The target is a toxin from Desulfovibrionaceae.

Target sequence: MAKVRITAAAKAHLLDIWAYTEAAWGASQADVYLKDIGAAFDRLAHTPHLGKARPEIHNDYRSLPVKIHVIFYTVTNSATNSVTFVNIIGVLHAKMDVAGRI

Starting nanobody, numbered sequentially along the chain: QVQLVESGGGSVQAGGSLRLSCAASGSTDSIIMMAWFRQAPGKGREGVAVIVGRTFYADAVKGRFTISQDNAKNTLYLQMNSLKPEDTAMYYCAAATRVTSVRRLLRPESYDYWGQGTQVTVSS

Structure prediction before any mutation:
């Protein structure tokens, strides 16, 4: 089971997603939506290569859709500790151009 | 799951400085938000500072306190400068595995894990 690490940029994306979802559908729906994103992180911890490879963005990038957003991440291995990391690089709206945003 | 242990509290004269540390252990990779809270005797816990990719501060400490973290050491810091007697309180480290709205970042209900606290006493 891999360990999930979330970059500062991805944490800021999550805060922005909460704000947008709350404004559009209210706090209860924002809570549910962010829990869905959290559950997707847990799925990646269990199955790091679940997402689609995205070499057209960066060689190491993978993506996993969640509702109207896309999780962008990398998978790295620490030979020293025999630990696999899922590095959450960003969580972007599906309609966004990803260039320059991750 | 997540254990938080504060240190660095103590007594100082008004105008002095202290640096608090919070060591996190256990399932620390799941932490998204970390924060400092404080509680004066007879009062509720109030938010002091939060880090969640960005930093947020209570108005009472803005410009005087700085929250930071060292992810390699799983340690949260609070640098407290220009301390005042009204900063006297038990200071708590808190962590959460989910985000919330900006207006709730300083609310204790937004945090899942808590340390036991470290006392800060500022004398005139």
């Amino acid at each position: 089971m891999a360990k999930v690490r979330i970059t500062a940029a991805a944490k800021a994306h999550l805060l922005d997603i909460w704000a947008y979802t709350e404004a559009a559908w209210g706090a209860s729906q924002a809570d549910v939506y962010l829990k869905d994103i959290g559950a997707a992180f847990d799925r990646l911890a269990h199955t790091p290569h679940l997402g689609k490879a995205r070499p057209e963005i960066h060689n190491d990038y993978r993506s996993l859709p969640v509702k109207i957003h896309v999780i962008f991440y990398t998978v790295t291995n620490s030979a020293t500790n025999s630990v696999t990391f899922v590095n959450i690089i960003g969580v972007l709206h599906a309609k966004m151009d990803v260039a320059g945003r991750i | 799951q997540v254990q938080l242990v504060e240190s660095g509290g103590g007594s100082v004269q008004a105008g002095g400085s202290l640096r608090l540390s919070c060591a996190a252990s256990g399932s620390t990779d799941s932490i998204i938000m970390m924060a400092w809270f404080r509680q004066a005797p007879g009062k509720g816990r109030e938010g002091v500072a939060v880090i969640v990719g960005r930093t947020f501060y209570a108005d009472a400490v803005k410009g005087r306190f700085t929250i930071s973290q060292d992810n390699a050491k799983n340690t949260l810091y609070l640098q407290m400068n220009s301390l005042k007697p009204e900063d006297t309180a038990m200071y708590y480290c808190a962590a959460a595995t989910r985000v919330t709205s900006v207006r709730r970042l300083l609310r204790p209900e937004s945090y899942d894990y808590w340390g036991q606290g470290t006392q800060v006493t500022v004398s005139s």

All structures here are computed, and each change in binding reflects how a prediction model judges the variant's interface, with nothing measured in a lab.

## Candidate 1: G53A, T100S

The starting nanobody is the first reference. Its G53, in CDR2, grazes target A8 and K11, while T100, in CDR3, grazes target L15 and W18. G53A adds a methyl group and T100S removes one.

Predicted binding is weaker. The model cannot place this variant with confidence, so there are no new contacts to read, and the loss cannot be assigned to either mutation.

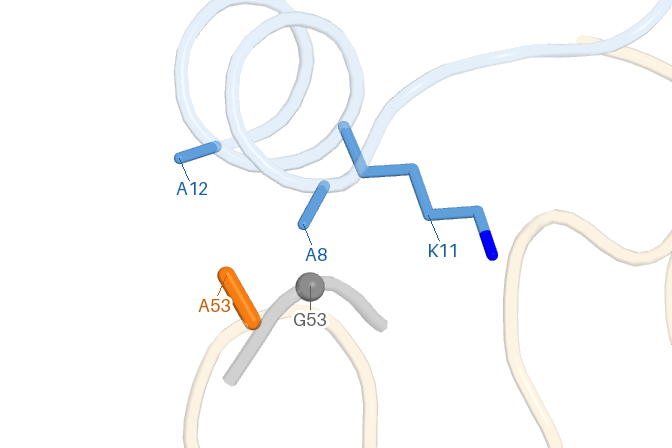
G53A beside target A8, K11 and A12, with the old side chain gray, the new one orange and target residues blue. Each close-up shows one of several predicted models, with close polar atoms joined by dashes; the discussion ignores those that don't recur across predictions.

## Candidate 2: I31A, G53L

I31A trims a CDR1 residue that lightly brushes target K11. G53L puts a branched side chain next to target A8 and K11.

This variant is far less likely to bind, by the model, and has no reliable pose. Leucine may be too large for a spot so close to the target helix, though the shortened side chain at binder position 31 could also contribute.

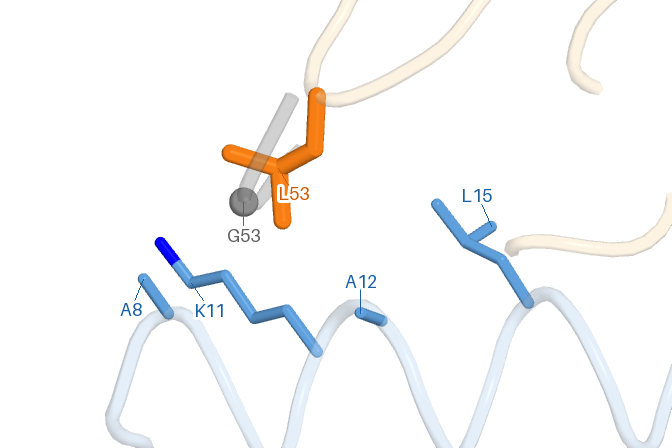
G53L with target A8, K11, A12 and L15.

## Candidate 3: I31V, G53H, T100Y

Three lightly engaged binder residues change: I31 near target K11, G53 near A8 and K11, and T100 near L15 and W18. The first shrinks, and the other two gain rings.

Predicted affinity decreases, and the placement is uncertain. One possible reading is that a faint contact does not always mean there is room for a ring.

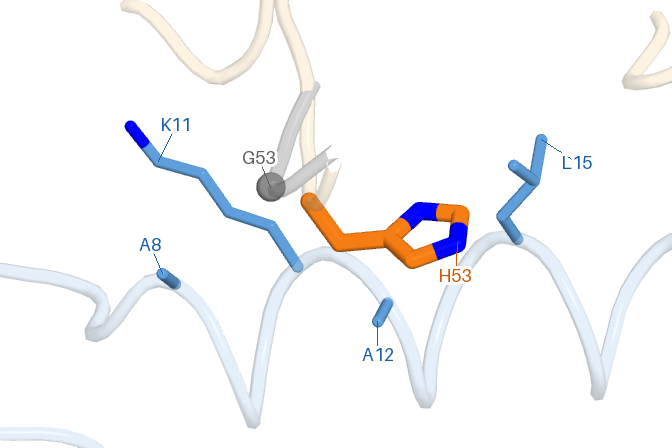
G53H laid onto the reference pose, with target A8, K11, A12 and L15.

## Candidate 4: V52L, G53N, T100Y

Binder V52 sits in CDR2, just within reach of target K11, A12 and L15. It becomes leucine, its neighbor G53 becomes a polar asparagine, and tyrosine again replaces T100 near target L15 and W18.

The combination is predicted to be very harmful, with no convincing pose. Enlarging two adjacent residues may crowd CDR2 against the helix, but T100Y is an equally open suspect.

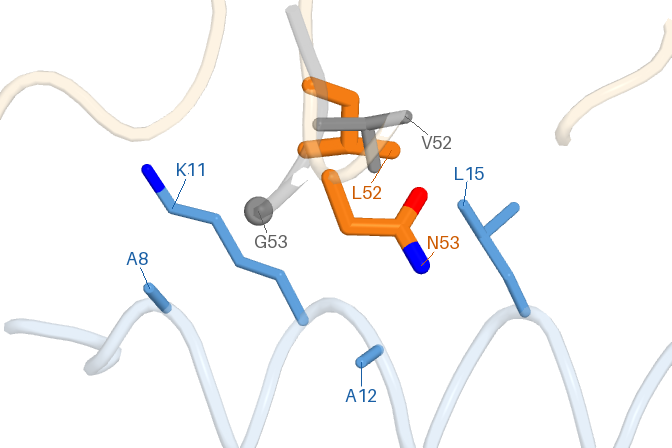
G53N and V52L with target A8, K11, A12 and L15.

## Candidate 5: I32M, V99G

Binder I32, in CDR1, rests against target I6 and K11, and V99, in CDR3, against target L14 and L34. I32M substitutes a more flexible hydrophobic chain, while V99G removes the side chain altogether.

Predicted binding is reduced, and the model settles on no clear pose. Glycine has nothing to offer the two target leucines and can loosen the loop, a plausible cost even if methionine is tolerated.

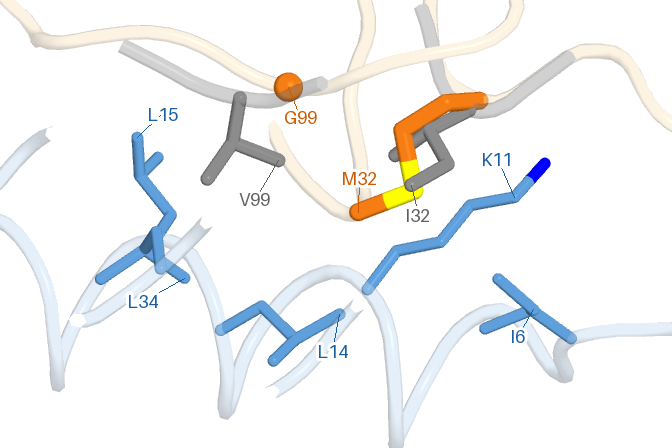
I32M and V99G with target I6, K11, L14, L15 and L34.

## Candidate 6: R98M, S101D, L105P

These mutations all fall in CDR3, where R98 lies against target K35, S101 against W18 and L105 against L15. They remove a positive charge, add a negative one and introduce proline.

Predicted binding is weaker, without a dependable pose. Aspartate may be unwelcome near the target's acidic E22 and D31, and proline may distort the loop.

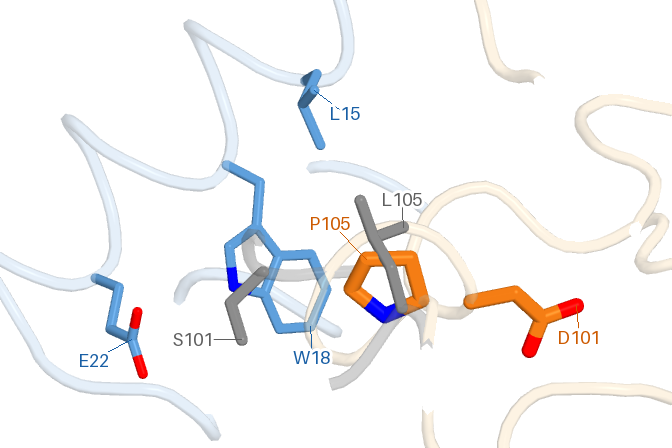
S101D and L105P laid onto the reference pose, with target L15, W18 and E22.

## Candidate 7: I32E, T100I

I32E puts a charge where the binder meets target I6 and K11. T100I makes the residue skimming target L15 and W18 more hydrophobic.

Predicted affinity falls sharply, and no trustworthy pose emerges. Glutamate might seem a good partner for lysine, but this spot also borders target I6, L14 and F41. Burying a charge there is likely costly, although T100I may share the blame.

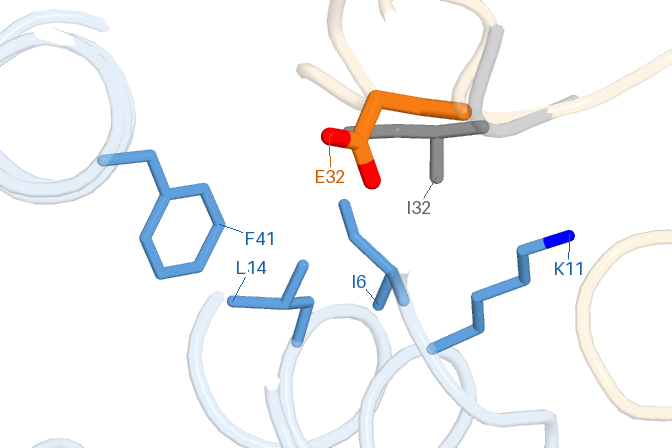
I32E laid onto the reference pose, with target I6, K11, L14 and F41.

## Candidate 8: V52I, V102L

Two binder valines each gain a carbon. V52 has only glancing contact with target K11, A12 and L15, while V102, in CDR3, leans on L15.

Predicted binding is improved, and this becomes the reference. I52 now presses against target K11, and L102 reaches both L14 and L15. The pose shifts as well: binder I32 gains a backbone hydrogen bond to K11, V99 trades target L14 for G38 and F41, and S101 leaves W18. The slightly longer side chains probably fit the nonpolar surface better, though the gain belongs to the pair and the new pose together.

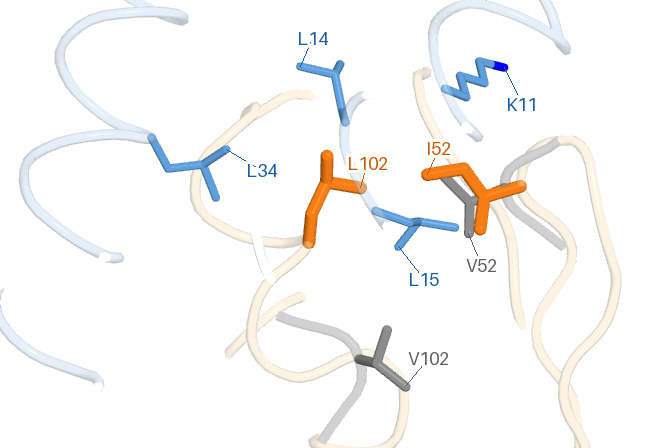
V102L and V52I with target K11, L14, L15 and L34, the old binder laid onto the new pose.

## Candidate 9: R103K, L105H

In the new reference, binder R103 lies against target W18 and forms a salt bridge with D31, and L105 touches target L15. R103K keeps the charge, while L105H brings in a polar ring.

The pair is predicted to be harmful. K103 preserves the same contacts, including the salt bridge, but H105 finds no steady partner. That points to the lost leucine contact as the likelier cause.

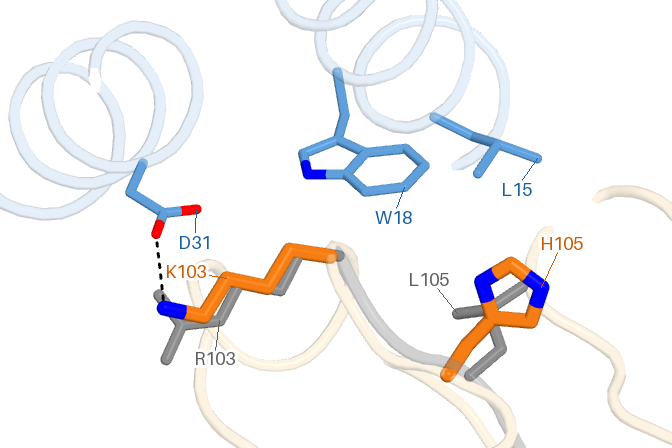
R103K and L105H with target L15, W18 and D31.

## Candidate 10: I32F, V99W

Both positions become aromatic. Binder I32 touches target I6 and hydrogen-bonds to K11 through its backbone, while V99 sits against target L34, G38 and F41.

Predicted binding is stronger, and both mutations join the reference. F32 keeps the backbone bond and spreads across target I6, K11 and L14. W99 retains valine's partners, adds L14 and hydrogen-bonds to the backbone of L34. The rings appear to fill a hydrophobic hollow between the target's strand and helices, where G38, lacking a side chain, leaves room.

Elsewhere, binder S101 gains a hydrogen bond to target D31, L102 reaches W18, and R103 moves from D31 toward A27. Binder T100 loses touch with target K35 and L105 with L15, so that leucine contact seems dispensable in this setting.

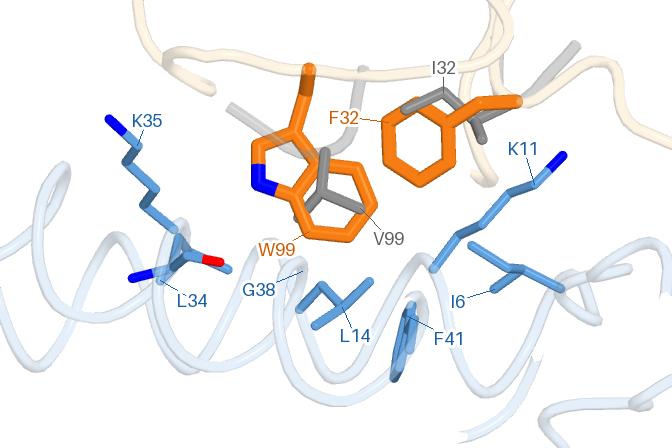
V99W and I32F with target I6, K11, L14, L34, K35, G38 and F41.

## Candidate 11: I52V, G53P, S101H

I52V restores valine where the binder meets target K11 and L15, and G53P adds a rigid ring at the faint contact with A8 and K11. S101H replaces the serine bonded to target D31.

By the model, this variant is less likely to bind. P53 does settle against target A8 and K11, but V52 loses K11 and H101 makes no lasting contact. Binder W99 picks up target I37 while losing its hydrogen bond to L34. The two lost hydrogen bonds may outweigh the added packing.

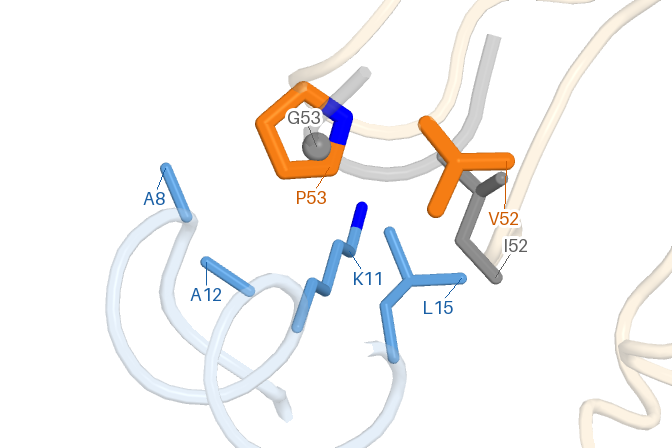
I52V and G53P with target A8, K11, A12 and L15.

## Candidate 12: D29S, R54I

Both mutations remove a charge from the binder. D29, in CDR1, contacts target R5 and F85. R54, in CDR2, lies along target L15 and forms a salt bridge with D16.

Predicted binding is much weaker, and the model loses confidence in the pose. Isoleucine cannot pair with D16, and serine gives up a negative charge beside R5, so either could remove an anchor at the interface's edge.

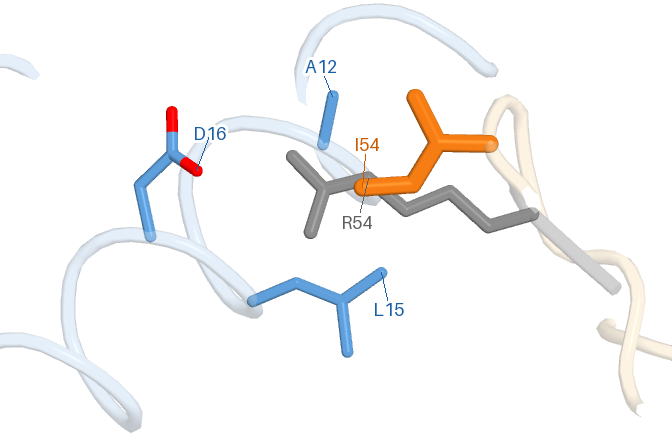
R54I with target A12, L15 and D16.

## Candidate 13: S27N, R103Y

S27N enlarges a CDR1 residue that only just reaches target K3. R103Y swaps a flexible, charged chain lying against target W18 and A27 for an aromatic ring.

Predicted affinity decreases steeply, leaving no reliable pose. Since S27 is peripheral, the tyrosine is the likelier culprit, perhaps too rigid and bulky to fit beside W18.

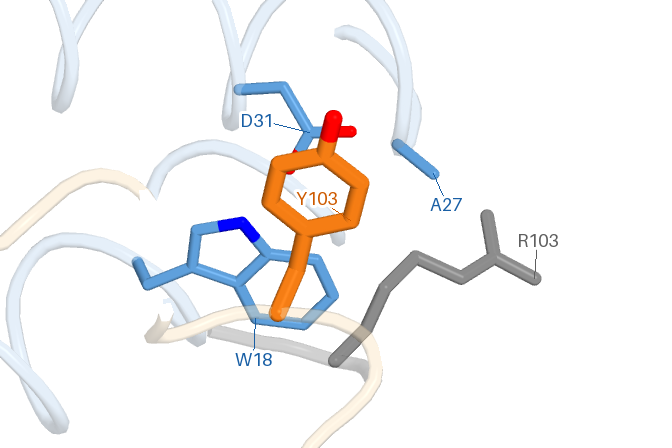
R103Y laid onto the reference pose, with target W18, A27 and D31.

## Candidate 14: S30M, G53A, R103S

S30M lengthens a CDR1 residue that brushes target V4. G53A again adds a methyl near target A8 and K11, and R103S shortens the residue against target W18 and A27.

Predicted binding is greatly improved, making this the reference. M30 lies along the target strand at K3 and V4, and A53 nestles against K11 and A12. S103 keeps W18 and hydrogen-bonds to target D31. Binder I31 and L102 gain backbone hydrogen bonds to target K11 and D31 respectively, although L102 lets go of L14 and L15.

The small serine may let CDR3 sit closer to D31, but no mutation can take sole credit. G53A also appeared in candidate 1, so its effect depends on its surroundings, or T100S caused that earlier loss.

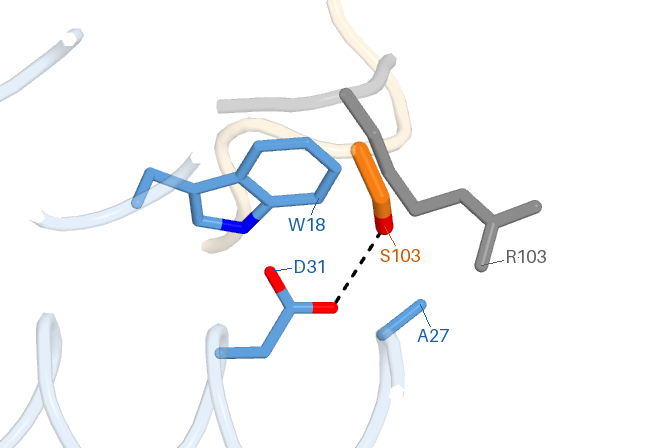
R103S with target W18, A27 and D31.

## Candidate 15: D29G, F32E, S103Y

Binder D29 now forms a salt bridge with target R5. F32 covers target I6, K11 and L14, and S103 touches W18 while bonding to D31. They become glycine, glutamate and tyrosine, respectively.

The trio is predicted to be very harmful, and the pose is unresolved. Each change has a plausible cost: a lost salt bridge, a charge in the hydrophobic hollow and a bulky ring beside W18. The last two echo candidates 7 and 13.

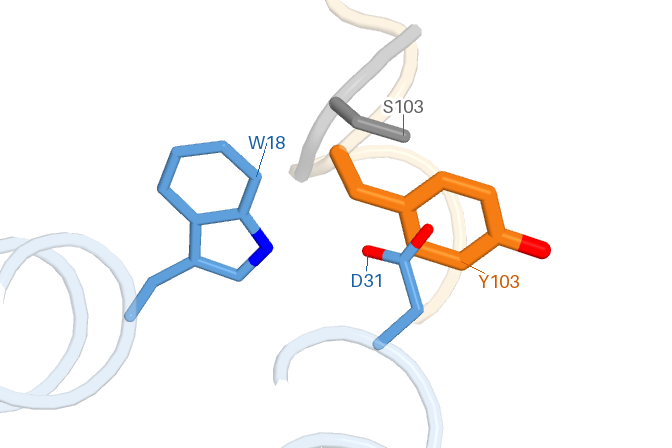
S103Y laid onto the reference pose, with target W18 and D31.

## Candidate 16: I31V, S103P

I31V shortens the binder residue whose backbone bonds to target K11. S103P replaces the serine that touches target W18 and bonds to D31.

Predicted binding is greatly reduced. P103 contacts target W18, D31 and L34 but cannot donate a hydrogen bond, and V31 now only skims K11. Binder R98 loses its salt bridge to target D42, W99 its bond to L34, and M30 its contact with V4. W99 does reach target I6, and L102 regains L14 and L15, but extra packing apparently cannot replace the polar network.

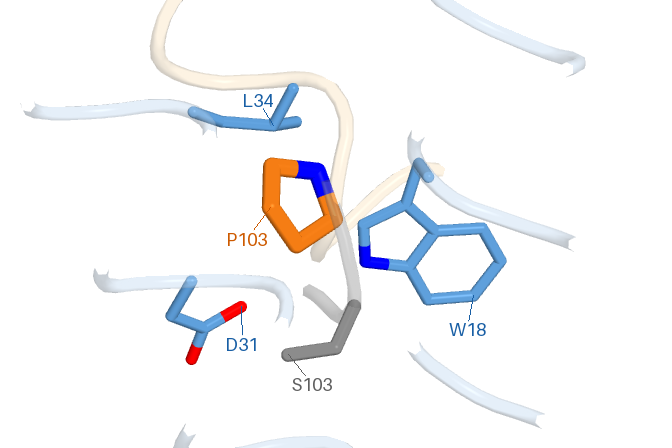
S103P with target W18, D31 and L34.

## What the predictions favor

Candidate 14 is the best design overall, with a confidently modelled interface and far stronger predicted binding than the start. It carries S30M, I32F, V52I, G53A, V99W, V102L and R103S.

Final sequence: QVQLVESGGGSVQAGGSLRLSCAASGSTDMIFMMAWFRQAPGKGREGVAVIIARTFYADAVKGRFTISQDNAKNTLYLQMNSLKPEDTAMYYCAAATRWTSLSRLLRPESYDYWGQGTQVTVSS

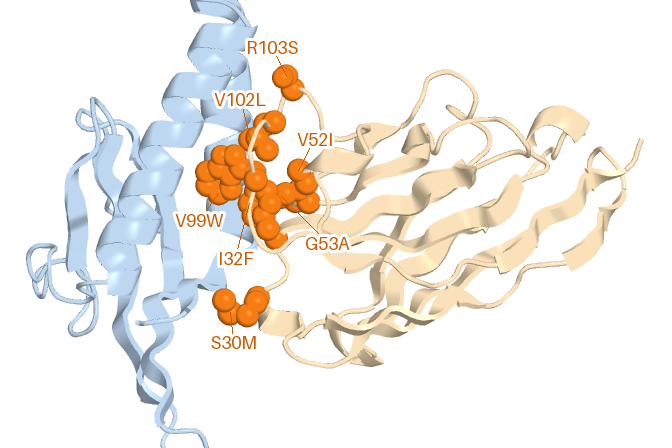
The whole final complex, with the target pale blue, the binder pale orange and side chains that differ from the start as orange spheres.

Because mutations always came in groups, preferences at single positions are inferences. At the center, the predictions favor aromatic side chains at binder positions 32 and 99, covering target I6, L14, L34, G38 and F41. Medium hydrophobic residues surround them: binder M30 on target K3 and V4, I52 on K11 and L15, and L102 on W18 and L34. Binder F56 also rests on L15, and a small alanine at position 53 fits against target K11 and A12.

Polar contacts appear to hold this core in place. Binder D29, R54 and R98 pair with target R5, D16 and D42, respectively. Serines at binder positions 101 and 103, along with the backbone of L102, bond to target D31, while the backbones of binder I31 and F32 bond to target K11.

On the binder, the predictions argue against a negative charge at position 32, glycine at 99, anything larger than alanine at 53, and tyrosine or proline at 103. Every candidate that replaced D29, I31, R54, T100, S101 or L105 also fared worse in the model, so those are best kept until tested alone.